Student: The target is phosphocarrier protein HPr from Bacteroidota, and the sequence may be one domain of it: MISKDYVIYSAAGIHARPATALIKLAKTYQSVISLKKGDKTVRLNSMLNILAMATQAGDTLTVLVEGPDETEAAAAIDTFFTEQLKNL
The starting binder is a minibinder of 69 residues: QSLADVLRGDVSEEALNRVADEHGDPRGFAKLVLRLLKELGREDAHERADEIMFRYLERKIAEEEAANQ

Predicted structure:
């Protein structure tokens, strides 16, 4: 299992557009990918649960990745949060 | 035709898209869909609502990208 924390700098947070992109990215991997904020943990396969987290700028999210391709999946997620999110 | 009527009968993607566009708030629409599916007694309400919302949002984003080139 791979776990890494990200601070969200996007003013819009994780809204419908970045949430959709994240779900699409997660679908290309076999690993189970989850987002955690505080006491809430949701799998990255549920649009409703991701939007309900109400992530905002300044929040810290923990990404949890476990599976046969977890190294590749975690690297893709890292690129999303460090490079791609700001463009969404 | 109301969202409740669409979700009660045969749910067409076109009808759902029309109602969602009229609603104008994707997050609020997602909550409404989930609530109505639960009121209809669907045990799979969360999964069904997730599928509906993901397909809708994916289509809307693709349309915006095509329009912007």
């Amino acid at each position: 299992m791979i776990s890494k924390d990200y601070v969200i700098y996007s003013a819009a947070g994780i809204h419908a557009r970045p949430a959709t992109a994240l779900i699409k990215l997660a679908k290309t991997y076999q690993s189970v990918i989850s987002l955690k904020k505080g006491d809430k943990t949701v799998r990255l396969n549920s649009m409703l649960n991701i939007l309900a987290m109400a992530t905002q700028a300044g929040d810290t999210l923990t990404v949890l990745v476990e599976g046969p391709d977890e190294t590749e999946a975690a690297a893709a997620i890292d690129t999303f949060f460090t490079e791609q999110l700001k463009n969404l | 035709q109301s969202l409740a009527d669409v979700l009660r009968g045969d749910v067409s993607e076109e009808a759902l898209n029309r109602v969602a566009d009229e609603h104008g708030d994707p997050r609020g629409f997602a909550k409404l869909v989930l609530r109505l599916l639960k009121e209809l007694g669907r045990e799979d309400a969360h999964e069904r609502a997730d599928e509906i919302m993901f397909r809708y949002l994916e289509r809307k984003i693709a349309e915006e990208e095509a329009a912007n080139q």
Where do the two meet?

Tutor: Binder helices 3 and 4 cover a target surface made of two helical stretches (A16 to K27 and M47 to A52) and nearby loops, including H15, the residue HPr uses to carry phosphate. The surface mixes greasy side chains, such as the target's I23, M47 and L48, with basic ones, R17, K24 and K27. In the starting model, binder L34, H46 and A49 pack on L48, M53 and L57 on M47, and F54 on I23, K24 and K27. Binder E58 pairs with K24, and E64 and E65 with R17. All structures and outcomes here are computed by a model that scores the interface; none is measured.

Student: Start with helix 4. Can M53W be regarded as beneficial for engagement of the target?

Tutor: No, it is predicted to be detrimental, so the starting design remains the reference. M53 packs on the target's M47. The model gives no trustworthy pose for W53, so its contacts can't be read. Tryptophan is much bulkier than methionine, and one inference is that it doesn't fit here.

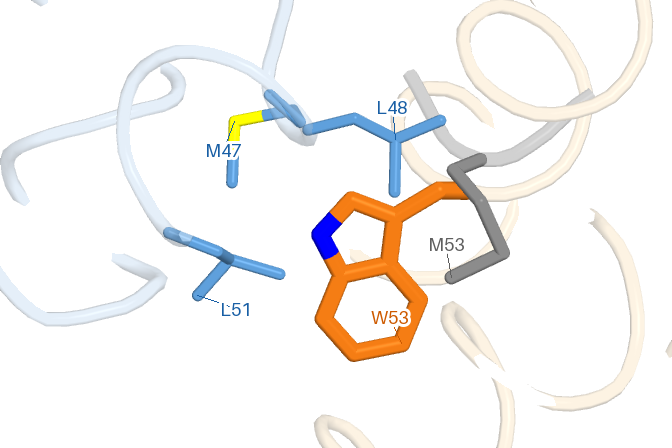
Close-up of M53W, with the old side chain in gray, the new one in orange and target residues M47, L48 and L51 in blue. Throughout, dashed lines are the polar contacts of just the one model drawn; the discussion ignores those that don't recur across predictions.

Student: Next, one turn along the helix. Would the L57K variant outcompete the reference for the target?

Tutor: No, plausibly it would lose, by the model's prediction, and the reference is unchanged. L57 packs on the target's A16 and M47, both apolar. K57 has no reliable pose, but a charged lysine is probably a poor replacement for a greasy side chain there.

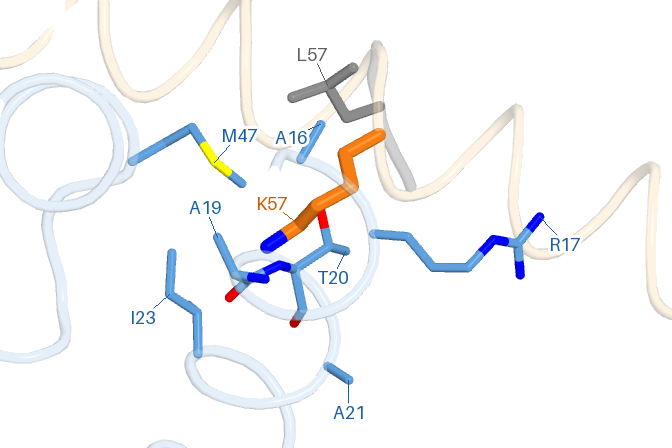
Close-up of L57K, with the variant laid onto the earlier design's pose beside target residues A16, R17, A19, T20, A21, I23 and M47.

Student: What would you expect if R27P and L57R were applied together to the binder and then tested against the target?

Tutor: Expect weaker binding, likely, as the model predicts; the reference holds. R27, on helix 3, hydrogen-bonds to the backbone of the target's L51, and proline has no side chain that could do so. L57R puts a charge where leucine meets A16 and M47. Neither new residue is placed reliably, and the pair can't tell us which substitution costs more.

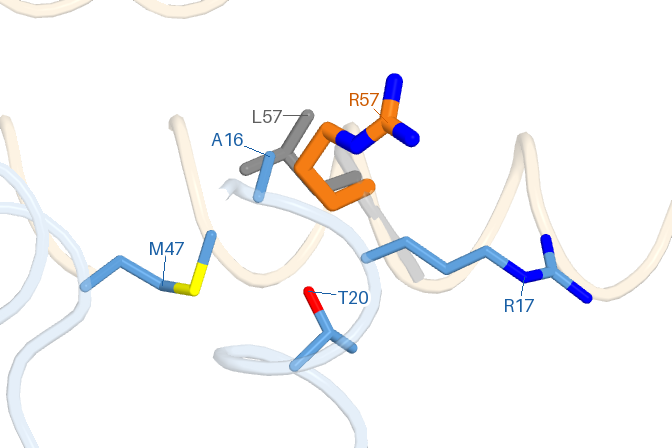
Close-up of L57R with target residues A16, R17, T20 and M47.

Student: Can the double substitution H46A, L57K be regarded as beneficial for engagement of the target?

Tutor: No, it is detrimental in the prediction, and the reference stays. H46 packs on the target's L48 and hydrogen-bonds to N49; alanine is too small to offer much of either. L57K already ranks worse alone, so the share due to H46A is unknown. Again there is no dependable pose.

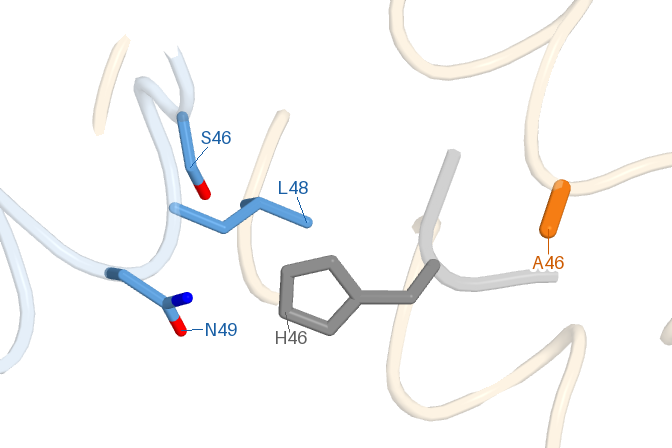
Close-up of H46A, with the variant laid onto the earlier design's pose beside target residues S46, L48 and N49.

Student: Now a helix 3 position that touches nothing on the target. Would the G28E variant outcompete the reference?

Tutor: Yes, plausibly it would, and by a large predicted margin; G28E becomes the reference. Neither G28 nor E28 makes a steady target contact, so the contacts don't explain the gain. Glycine is a poor helix residue, so a steadier helix 3 is a possible reason, though only an inference.

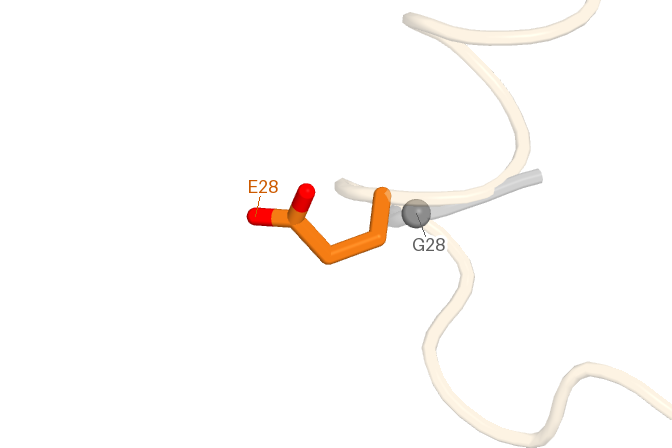
Close-up of G28E, where no target residue is close enough to be drawn.

Student: Another glycine, this one in a binder loop. What would you expect if G9Q were applied to the binder and then tested against the target?

Tutor: Expect much weaker binding, likely, according to the prediction; the reference keeps its glycine at 9. Neither residue steadily touches the target. Elsewhere, binder A30 and M53 lose their packing on the target's L48. Perhaps the loop needs glycine's small size or flexibility, but the contacts don't show that directly.

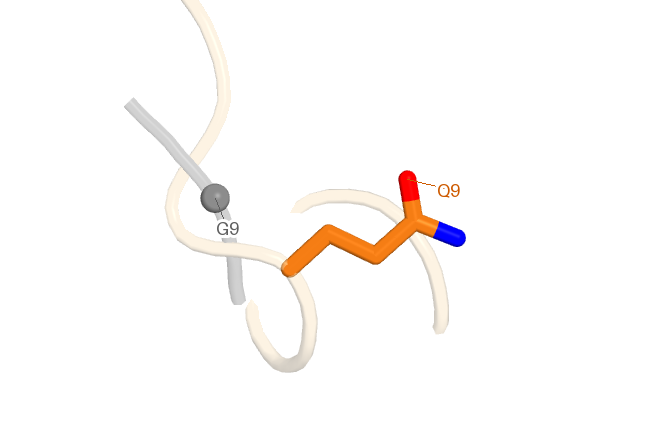
Close-up of G9Q, where no target residue is close enough to be drawn.

Student: Back to position 57, with an aromatic this time. Can L57Y be regarded as beneficial for engagement of the target?

Tutor: No, it is predicted to be detrimental, and L57 stays in the reference. Y57 keeps the packing on the target's A16 and M47 and even adds T20, so lost contact is not the reason. The larger, more polar ring may simply suit this spot less well than leucine.

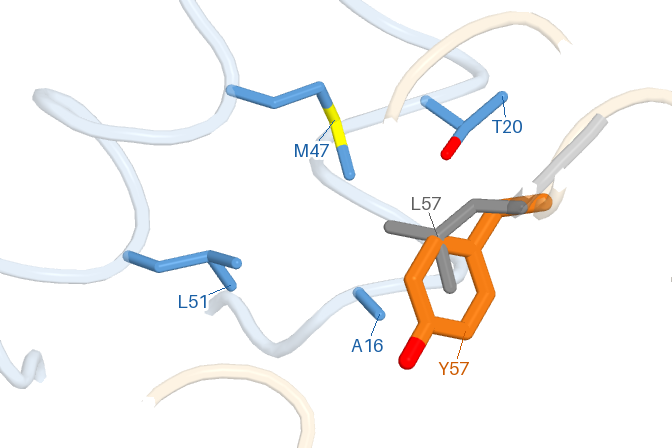
Close-up of L57Y with target residues A16, T20, M47 and L51.

Student: Would the D50M variant outcompete the reference for the target?

Tutor: No, plausibly it would lose, and the predicted drop is large, so the reference stands. D50 hydrogen-bonds to the target's S46 and to the backbone of M47 and L48. Methionine's side chain is apolar and can't replace that polar network, which is the likely reason. M50 has no reliable pose.

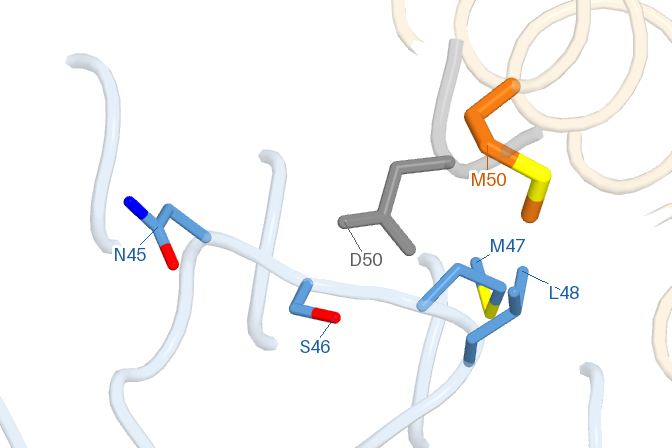
Close-up of D50M, with the variant laid onto the earlier design's pose beside target residues N45, S46, M47 and L48.

Student: What would you expect if S12D and A30S were applied together to the binder and then tested against the target?

Tutor: Expect stronger binding, probably; the model ranks the pair better, and both enter the reference. S12 is in a loop and has no steady target contact before or after. Position 30, on helix 3, packs on the target's L48 as alanine and as serine. The contacts leave the gain unexplained, and neither substitution can claim it.

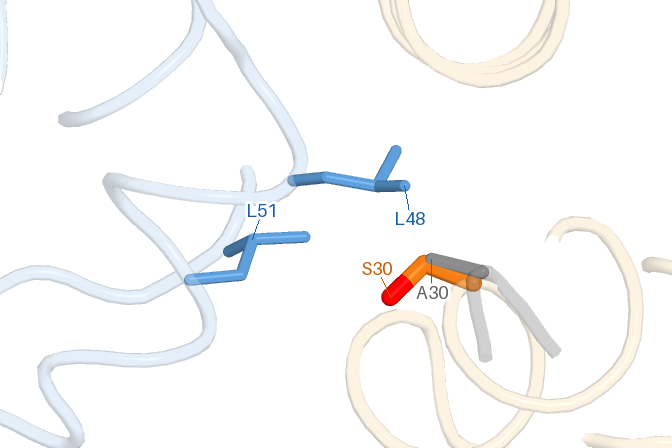
Close-up of A30S with target residues L48 and L51.

Student: Can H46F be regarded as beneficial for engagement of the target?

Tutor: Yes, it is beneficial, by a large margin in the prediction, and F46 joins the reference. The hydrogen bond from H46 to the target's N49 goes, but F46 packs on both L48 and N49. Binder R27 also gains hydrogen bonds to the backbone of A12 and T55 and packs on H15, while P26, A49 and M53 each lose a contact. An apolar ring against L48 is a plausible source of the gain.

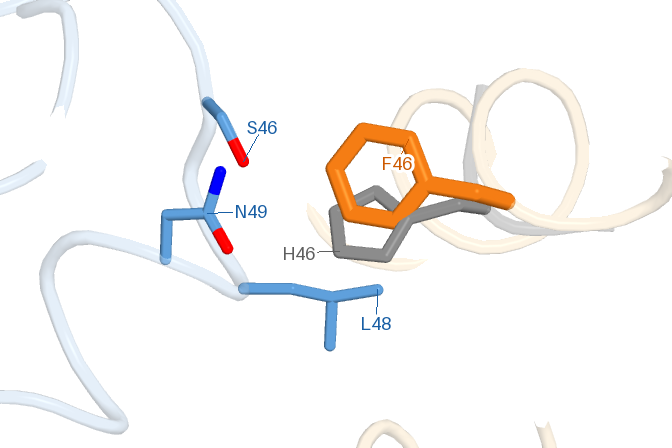
Close-up of H46F with target residues S46, L48 and N49.

Student: F54 sits among greasy and basic target residues. Would the F54D variant outcompete the reference?

Tutor: No, plausibly it would lose, the model predicts, so F54 remains. The phenylalanine packs on the target's T20, I23, K24 and M47; D54 keeps only M47. Despite the lysine nearby, the small acid forms no salt bridge in the model, and lost apolar packing probably outweighs the contact binder L34 gains with A52.

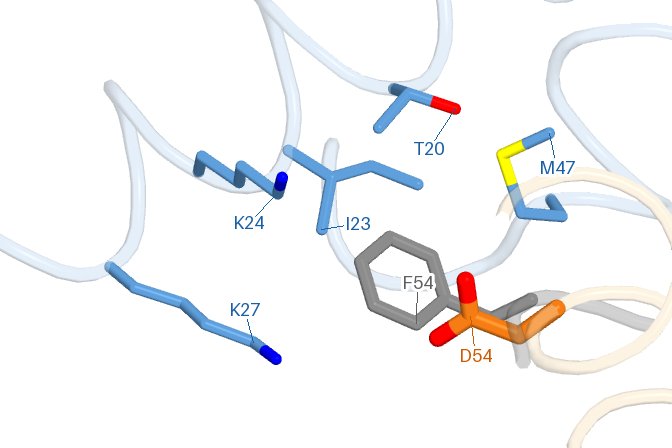
Close-up of F54D with target residues T20, I23, K24, K27 and M47.

Student: What would you expect if L34W and L57W were applied together to the binder and then tested against the target?

Tutor: Expect weaker binding, likely, in the model's ranking; the reference is unchanged. W34 swaps packing on the target's L48 for a hydrogen bond to N49. W57 keeps A16 and M47 and adds L48 and L51, yet binder V33 loses L48. Two bulky rings may crowd the interface, but the pair doesn't show which one hurts.

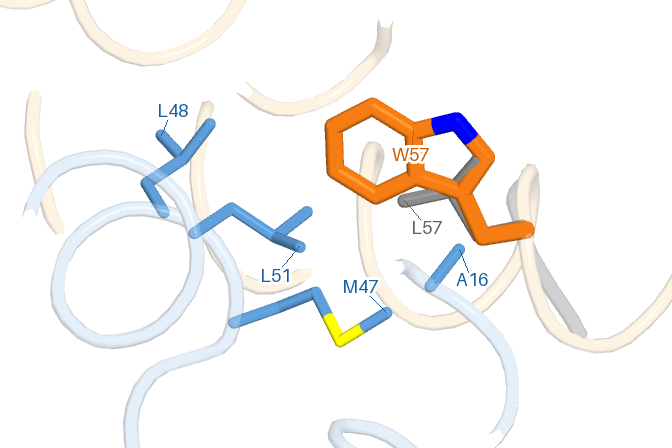
Close-up of L57W with target residues A16, M47, L48 and L51.

Student: Can the double substitution D50T, E65Q be regarded as beneficial for engagement of the target?

Tutor: No, it is strongly detrimental in the prediction, and the reference keeps both acids. D50 makes the hydrogen bonds to S46 and the M47 and L48 backbone, while E65 forms a salt bridge with the target's R17. Both substitutions remove a negative charge, and glutamine can't form that salt bridge. No pose is reliable, and the two effects can't be separated.

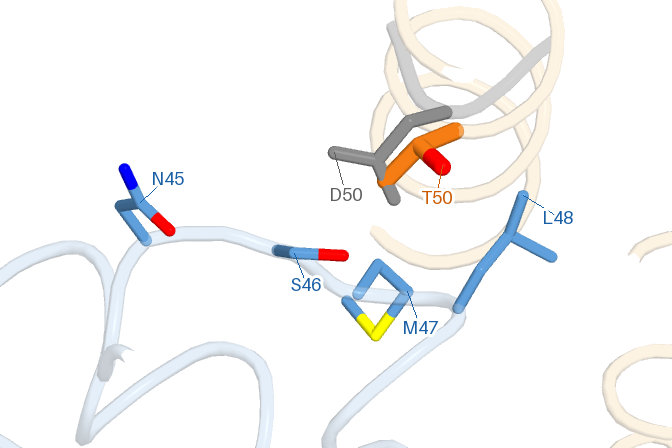
Close-up of D50T, with the variant laid onto the earlier design's pose beside target residues N45, S46, M47 and L48.

Student: Would the V33R variant outcompete the reference for the target?

Tutor: No, plausibly it would lose, with a large predicted drop; V33 stays. Valine packs on the target's L48. R33 instead hydrogen-bonds to N49 and packs on N49 and A52, but binder R27 loses its contacts with A12, H15 and L51. A long, charged side chain in place of a small apolar one probably disturbs this part of the interface.

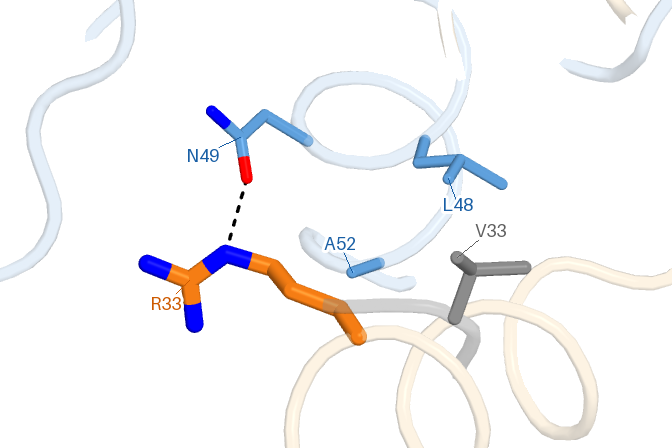
Close-up of V33R, with the old binder laid onto the new pose beside target residues L48, N49 and A52.

Student: What would you expect if S30A and K31A were applied together to the binder and then tested against the target?

Tutor: Expect roughly unchanged binding, by the prediction, so the reference is kept. A30 packs on the target's L48, L51 and A52 just as S30 does. K31 packs on A52, and A31 only grazes it, so that contact seems to contribute little.

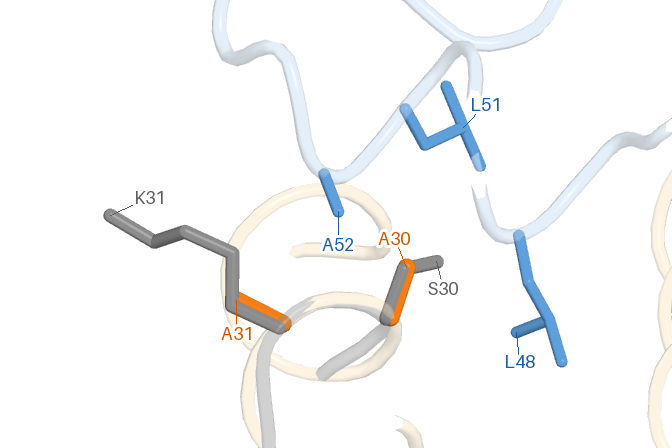
Close-up of S30A and K31A with target residues L48, L51 and A52.

Student: Can L34R be regarded as beneficial for engagement of the target?

Tutor: No, it is inconsequential in the prediction, and L34 stays in the reference. R34 still packs on the target's L48, and adds packing and a hydrogen bond to N49. The new polar contact may offset the cost of giving up an apolar side chain.

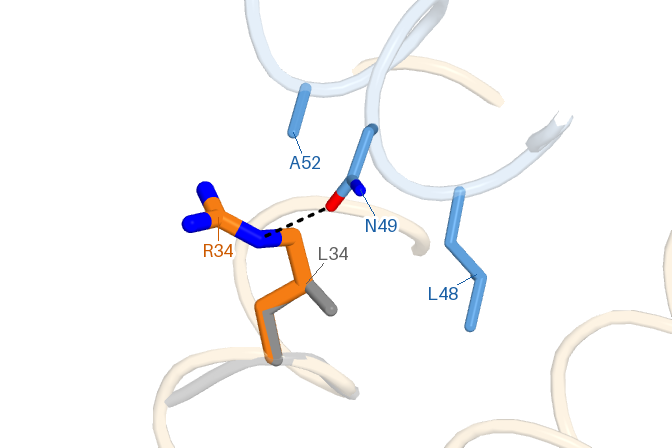
Close-up of L34R with target residues L48, N49 and A52.

Student: Would the F54Y variant outcompete the reference for the target?

Tutor: Plausibly not; the model has them evenly matched, and the reference keeps F54. Y54 still packs on the target's T20, I23 and M47, though not on K24. Keeping an aromatic ring there probably preserves most of what matters.

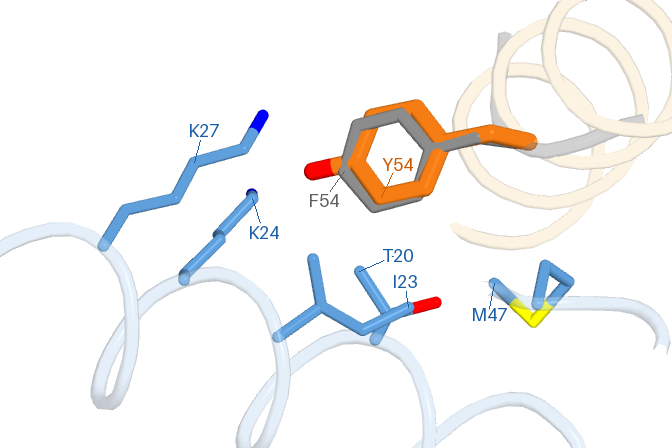
Close-up of F54Y with target residues T20, I23, K24, K27 and M47.

Student: Which design is the best overall, then?

Tutor: The one carrying S12D, G28E, A30S and H46F, predicted to be far better than the start. Its sequence is: QSLADVLRGDVDEEALNRVADEHGDPREFSKLVLRLLKELGREDAFERADEIMFRYLERKIAEEEAANQ

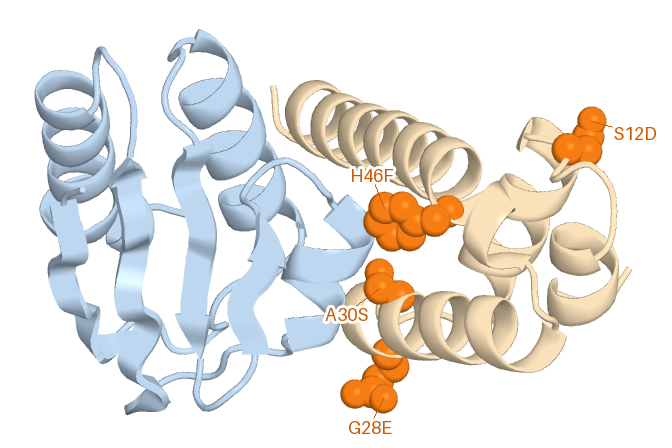
The whole final complex, with the target in pale blue, the binder in pale orange and the side chains that differ from the start as orange spheres.

Student: What does this target want from a binder?

Tutor: The predictions favor an apolar centre flanked by acids. At 57, keep leucine against A16 and M47: lysine and tyrosine each rank worse alone, and arginine and tryptophan do so in pairs. At 54, an aromatic ring suits T20, I23 and M47, while aspartate does not. Phenylalanine at 46 and valine at 33 suit the L48 area, and methionine at 53 is favored over tryptophan. Position 34 tolerates leucine or arginine.

Keep aspartate at 50 for S46 and the neighbouring backbone. E58, E64 and E65 suit the basic K24 and R17, though only E65 is varied, and never alone. R27 reaches the target's backbone, but its one substitution also comes in a pair.

Avoid charge at 33 and 57, and don't assume that more contacts mean stronger predicted binding. Look beyond the interface too: G28E helps and G9Q hurts in the predictions, and neither position touches the target.